# Tuning a minibinder against a MarR-family regulator

Our starting design was a 77-residue helical minibinder, modelled with its second and third helices against a MarR-family DNA-binding transcriptional regulator from Pseudomonadota. Every structure and every verdict on binding that I describe came from computation, with no experimental measurement behind it.

Here is the target, which may be one domain of the full protein: MENGIANLLGALSLAVMDRIEQSAREVVGRGGETPAALIVIGYGQGMTNDKLRRILGLSHSGTVRLVDRLVSDRLVERRPGKDGREVALHLTATGAASRNELLASRISAVTSLLDVLSSAERKQLATLIRELLARQDTSEMDRFTICRMCDDRVCTNCPLPTNKSQHVR

And here is the starting binder: HRLPKEEAEARAREIYRRFKAAKTAEERARLRREMVRLAMEVEGDSEELLALYSQMMQEEARRAAAKGETFPGVLHV

Let me show you how it sat. From the binder's helix 2, Arg32 formed a salt bridge with target Glu101, Arg33 lay against target Val27, Val36 covered target Ala97, Ser98 and Glu101, and Met40 reached target Leu75. From helix 3, Leu50 rested on target Ala93, while Tyr53 lay across target Ala97 and Glu101 and hydrogen-bonded to both.

The binder's loops worked the edges. Arg2 hydrogen-bonded to the backbone of target Ser72, though it sat close to the like charge of target Arg74, which also bonded to the backbone of binder Val42. In the binder's C-terminal tail, Pro72 met target Ile107, and the Gly73 backbone bonded to target Asp151.

At each step, a script made substitutions in the best design so far, which I'll call the template. Substitutions always refer to binder residues.

## 1. Leu75Glu

I'd call Leu75Glu a heavy loser for predicted binding. The binder's Leu75, in the tail, had no lasting contact with the target, yet with glutamate there the complex could no longer be modelled reliably. Perhaps the leucine helped organize the tail in a way a charged side chain could not, but the contacts don't tell us. The template stayed.

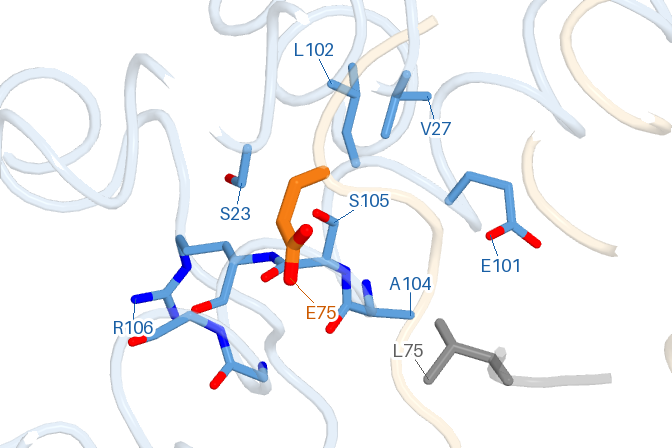
Leu75Glu laid onto the earlier pose near target Val27, Glu101 and Ser105, with the old side chain in gray, the new one in orange and target residues in blue. Here and below, any dashes link polar atoms that lie close in one sampled model; the text goes by what most predictions agree on, which may be fewer bonds.

## 2. Met40Asn + Leu75Trp

For this binder, Met40Asn + Leu75Trp greatly hindered predicted binding. Met40 had offered a greasy surface to the target's Leu75, which a short, polar asparagine would struggle to match. Meanwhile the binder's own Leu75 took on a bulky ring. No dependable pose emerged, and either substitution could have been responsible. Both were dropped.

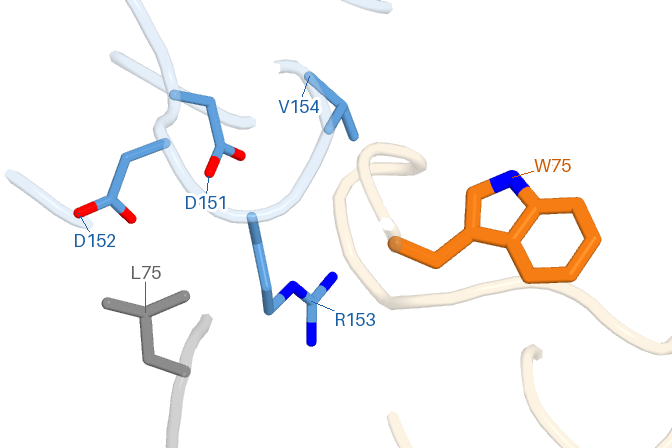
Leu75Trp laid onto the earlier pose, beside target Asp151, Asp152, Arg153 and Val154.

## 3. Ala39His + Pro72Ala

So, Ala39His + Pro72Ala versus the template: the variant was predicted to bind far more weakly. Ala39, in helix 2, had only grazed target Arg74 and Thr94, while Pro72 had leaned on target Ile107. Histidine may have crowded the first spot, or alanine may have loosened the tail by removing proline's rigid ring. The variant's placement was too uncertain to say, and the template stood.

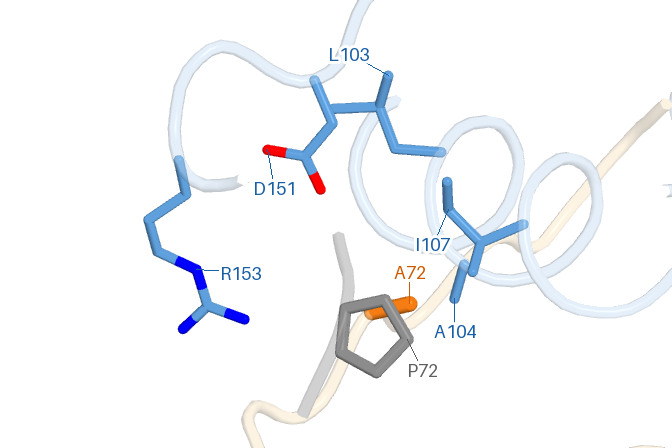
Pro72Ala laid onto the earlier pose, near target Ala104, Ile107 and Arg153.

## 4. Phe71Gln

I'd call Phe71Gln a loser for predicted binding. This tail phenylalanine had no persistent partner on the target, but replacing it with a polar amide left the pose in doubt. No lost contact explains that; my guess is that the ring supported the binder's own structure. Phenylalanine stayed.

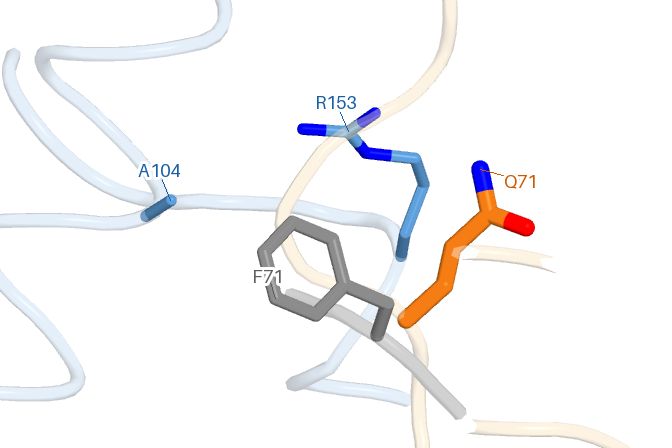
Phe71Gln with target Ala104 and Arg153.

## 5. Val74Glu

Val74Glu came out binding-neutral in the prediction. In the tail, Val74 had brushed target Asn100 and Arg153, and glutamate brushed only Asn100. You might have expected a salt bridge with that arginine, but none appeared. The position seemed exposed enough to accept a charge without profiting from it, and the template kept its valine.

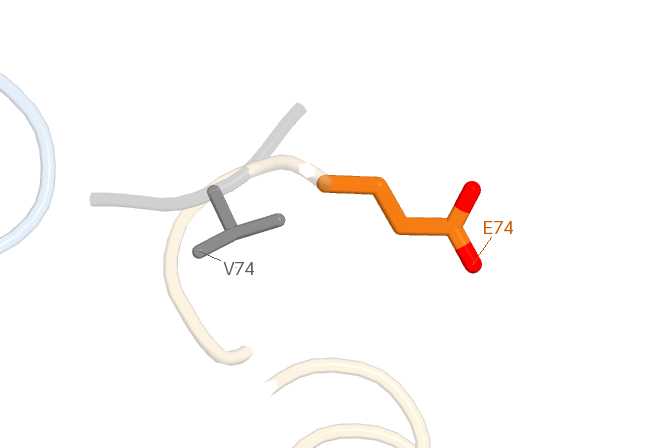
Val74Glu with the old binder laid onto the new pose, and no target residue close enough to draw.

## 6. Glu43Gln + Glu47Pro

So, Glu43Gln + Glu47Pro against the template: the variant was predicted to bind more tightly. Neither glutamate had engaged the target steadily. Gln43, in the loop after helix 2, now lightly touched target Arg74, while Pro47 stayed out of contact. Elsewhere, binder Arg33 came against target Glu101 and binder Tyr53 gained a hydrogen bond to that residue's backbone, although binder Val36 lost touch with target Ala97.

Proline often suits the start of a helix, so it may have steadied helix 3. Shedding two negative charges may also have mattered near the target's glutamates. I can't divide the credit, and both substitutions entered the template.

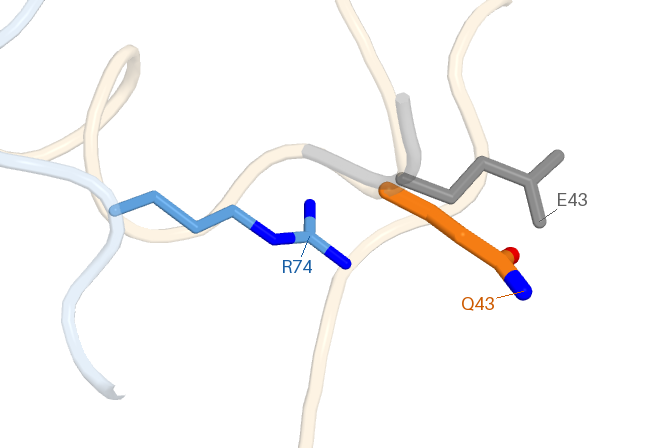
Glu43Gln beside target Arg74.

## 7. His76Asn

I'd call His76Asn neutral for predicted binding. His76, next to last in the chain, had only skimmed target Arg153, and the smaller asparagine made no regular contact at all. Apparently little rested on that touch in this design. The substitution was not carried forward.

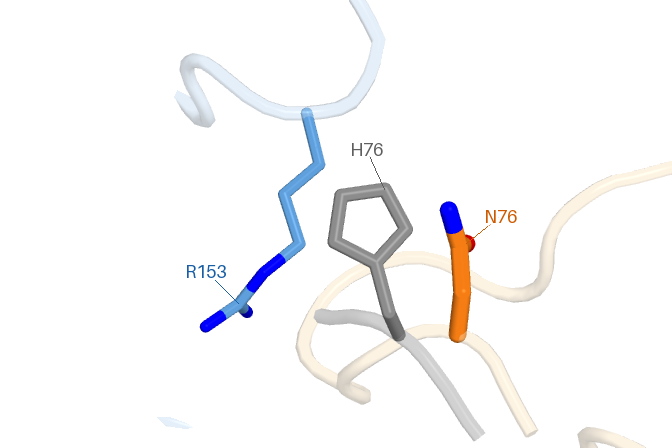
His76Asn near target Arg153.

## 8. Leu50Met

For this binder, Leu50Met left predicted binding about where it was. Methionine covered target Ala93 just as leucine had, as you might expect from two nonpolar side chains of similar size. Around it, binder Val36, Ala39 and Tyr53 settled against target Ala97, Thr94 and Glu101, respectively. But binder Arg33 left Glu101, and Tyr53 lost its bond to that residue's backbone. The changes seem to have cancelled, and leucine remained.

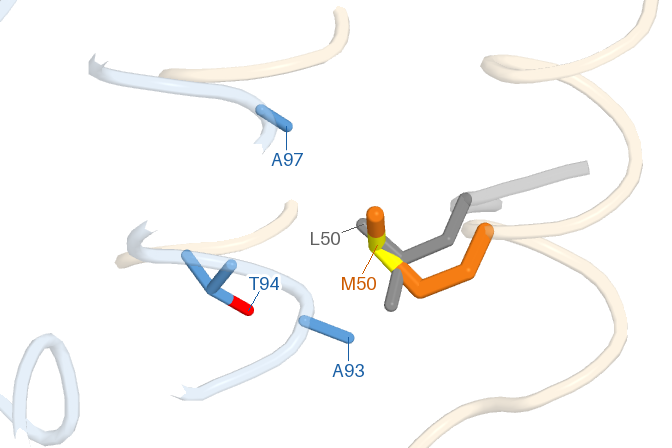
Leu50Met with target Ala93, Thr94 and Ala97.

## 9. Met57Arg + Thr70Ala

Set beside the template, Met57Arg + Thr70Ala was predicted to bind much more weakly. Met57, in helix 3, had lain against target Asn100, whereas Thr70, in the tail, had no steady partner. The variant could not be placed with any certainty. Burying a charge where methionine had fitted is a plausible cause, but arginine was never tried alone. Neither substitution was kept.

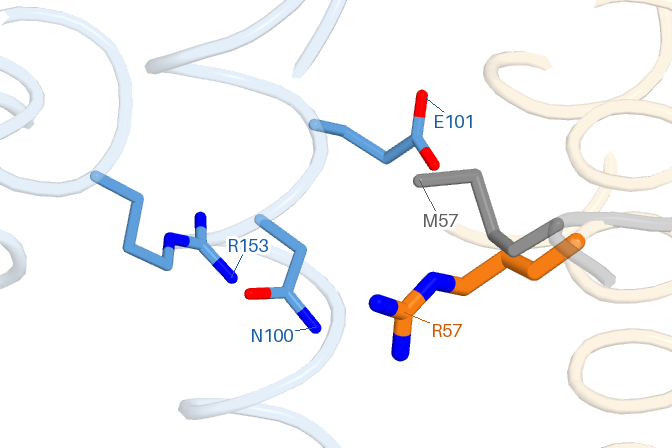
Met57Arg with target Asn100, Glu101 and Arg153.

## 10. Arg33Asn + Pro72Met

I'd call Arg33Asn + Pro72Met a loser for predicted binding, by a wide margin. In the template, Arg33 stretched along target Glu26, Val27 and Glu101, forming a salt bridge with Glu26. Asparagine, short and uncharged, held none of these. The binder took up a different pose, with Met72 against target Arg74 and Glu77, where Pro72 had been at Ile107. Either substitution could have driven that move, and the template was unchanged.

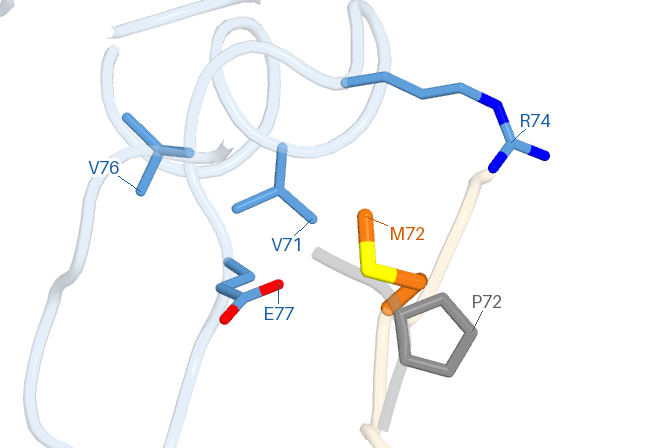
Pro72Met with the old binder laid onto the new pose, near target Val71, Arg74, Val76 and Glu77.

## 11. Arg33Glu

Arg33Glu hindered this binder's predicted binding. Here position 33 changed by itself: the salt bridge to target Glu26 went, along with the contacts to Val27 and Glu101, and the pose again changed. I infer that this acidic patch favors a long, positive side chain, which neither glutamate nor the earlier asparagine supplied. Arginine stayed.

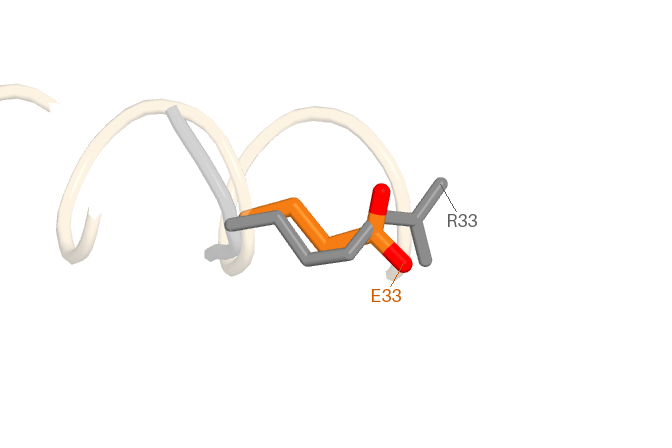
Arg33Glu with the old binder laid onto the new pose, and no target residue within drawing range.

## 12. Arg37Met + Thr70Trp

So, Arg37Met + Thr70Trp versus the template: predicted binding was far weaker. Arg37, in helix 2, had skirted the target from Arg25 through Gly29, but methionine grazed only Val27. Trp70 picked up a slight touch of target Arg153.

Binder Val36 and Tyr53 gained packing against target Ala97 and Glu101, respectively. However, binder Arg33 lost its packing against target Glu26 and Glu101, and Tyr53 lost its bond to the Glu101 backbone. Methionine cannot donate hydrogen bonds as arginine can, which may have mattered, though the bulky tryptophan is also a suspect. The pair was discarded.

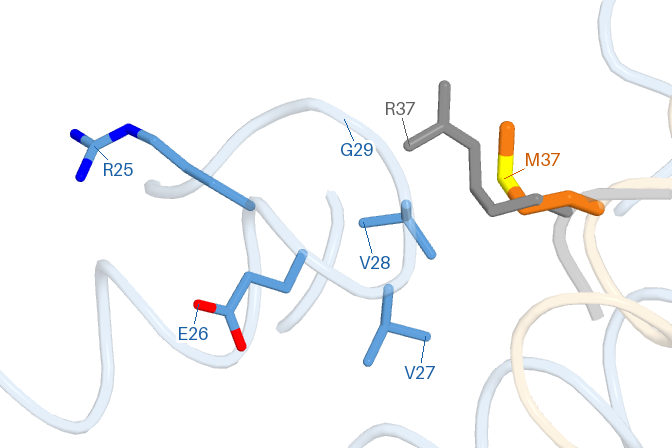
Arg37Met alongside target Arg25, Glu26, Val27, Val28 and Gly29.

## 13. Met40Ile

I'd call Met40Ile a winner for predicted binding. In this template, Met40 touched target Val28 and Leu75, while isoleucine kept only Val28. Farther off, binder Tyr53 gained packing against target Glu101, the backbone of binder Val74 bonded to target Arg153, and binder Arg2 stopped leaning on target Arg74.

Isoleucine is still hydrophobic, unlike the asparagine tried here earlier, but it is shorter and stiffer than methionine. It may have let helix 2 seat more comfortably. Ile40 joined the template.

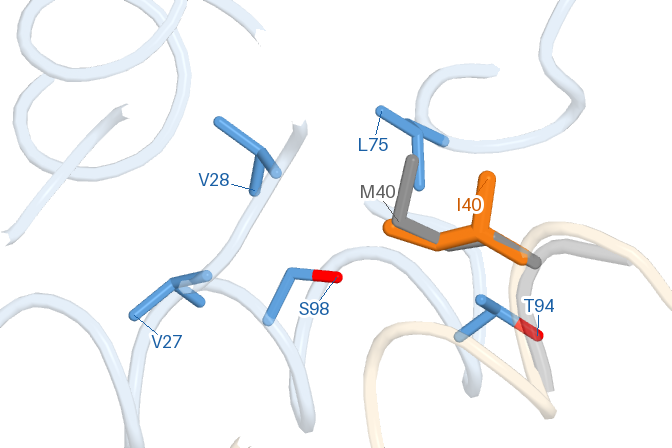
Met40Ile among target Val27, Val28, Leu75, Thr94 and Ser98.

## 14. Arg33Asn + Pro72Trp

For this binder, Arg33Asn + Pro72Trp severely hindered predicted binding. Arg33 had been holding its salt bridge with target Glu26 and lying against Val27 and Glu101, while Pro72 nestled against target Ala104 and Ile107. With both replaced, no trustworthy pose remained. Losing the arginine probably contributed, given step 11, but I can't isolate the cost of swapping a compact proline for tryptophan. The template stood.

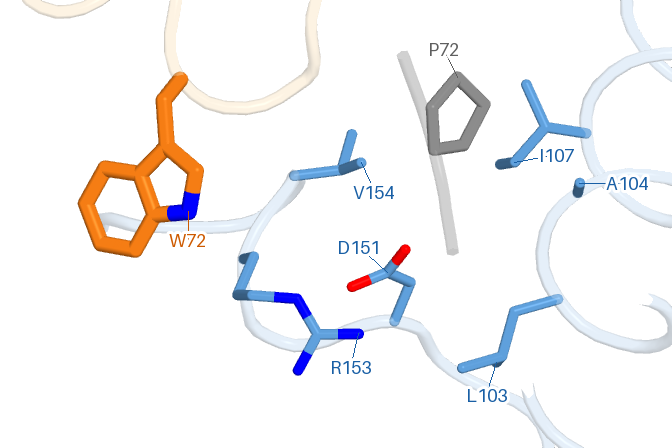
Pro72Trp laid onto the earlier pose, near target Ala104, Ile107, Asp151 and Arg153.

## 15. Tyr53Glu

Compared with the template, the Tyr53Glu variant was predicted to bind far more weakly. Tyrosine had done two jobs, covering target Ala97 and Glu101 with its ring and hydrogen-bonding to both the side chain and backbone of Glu101. With glutamate, the binder found no convincing placement. The likely reason is that it removed the ring and the hydrogen-bond donor while setting one negative charge beside another. Tyrosine stayed.

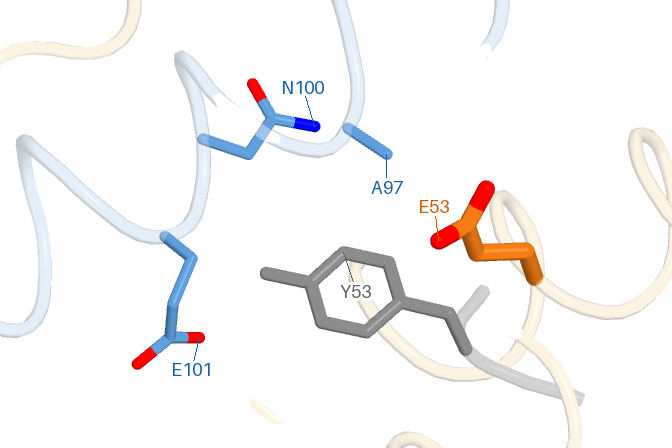
Tyr53Glu laid onto the earlier pose, facing target Ala97, Asn100 and Glu101.

## 16. His76Asn

I'd call His76Asn, on this template, a winner for predicted binding. His76 had by now come to rest against target Arg153. Asparagine gave up that contact, and the backbone bond from binder Val74 to Arg153 went too, so those changes don't explain the gain. Possibly the smaller residue let the tail settle elsewhere.

Recall that the same substitution was neutral in step 7, before Ile40 arrived. Its value appears to have depended on the rest of the design. This time it was kept.

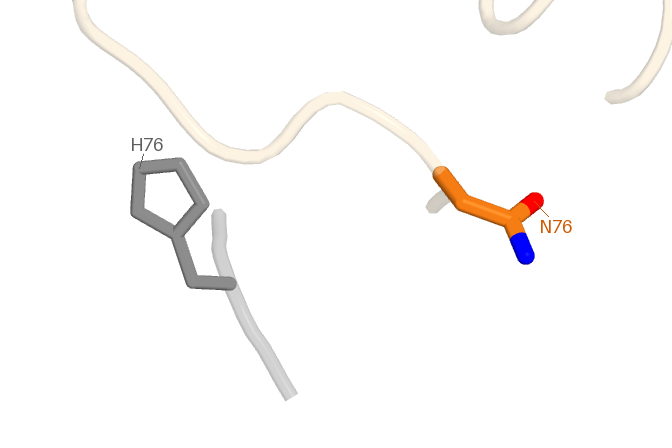
His76Asn with the old binder laid onto the new pose, and no target residue near enough to show.

## Where we ended up

The best design carried Met40Ile + Glu43Gln + Glu47Pro + His76Asn: HRLPKEEAEARAREIYRRFKAAKTAEERARLRREMVRLAIEVQGDSPELLALYSQMMQEEARRAAAKGETFPGVLNV

It was predicted to bind far better than the starting design, with a confidently modelled interface. The helical contacts were largely preserved, and binder Arg37 now hydrogen-bonded to the backbone of target Arg25 and Glu26. The tail lay differently, with its Pro72 against target Arg153, its Val74 backbone bonded to target Asn100, and its Val77 on target Ala93, Ala96 and Ala97.

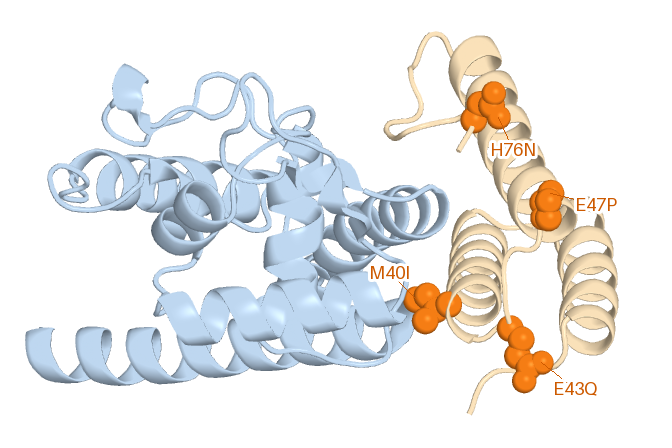
The final complex, with the target in pale blue, the binder in pale orange and the side chains that differ from the start as orange spheres.

## What this target wants

The predictions favored a binder that covered the target helix from Ala93 to Glu101 and the neighboring stretch from Arg25 to Val28. On the binder, that meant tyrosine at 53 for its ring and hydrogen bonds, and arginines at 32, 33 and 37 facing the target's glutamates and exposed backbone. Of those arginines, only 33 was tested alone, and 32 was never changed.

Nonpolar binder residues filled in the rest: valine at 36, isoleucine in preference to methionine at 40, leucine or methionine at 50, and methionine at 57. At the margins, the predictions favored Gln43 and Pro47 as a pair, and Asn76 once Ile40 was present.

They argued against acidic residues at binder positions 33, 53 and 75, and against trading Phe71 for glutamine. Every variant that replaced Pro72 also fared badly, though always with a second substitution. So the predictions favored keeping the tail's Phe71, Pro72 and Leu75, even where they showed little direct contact with the target.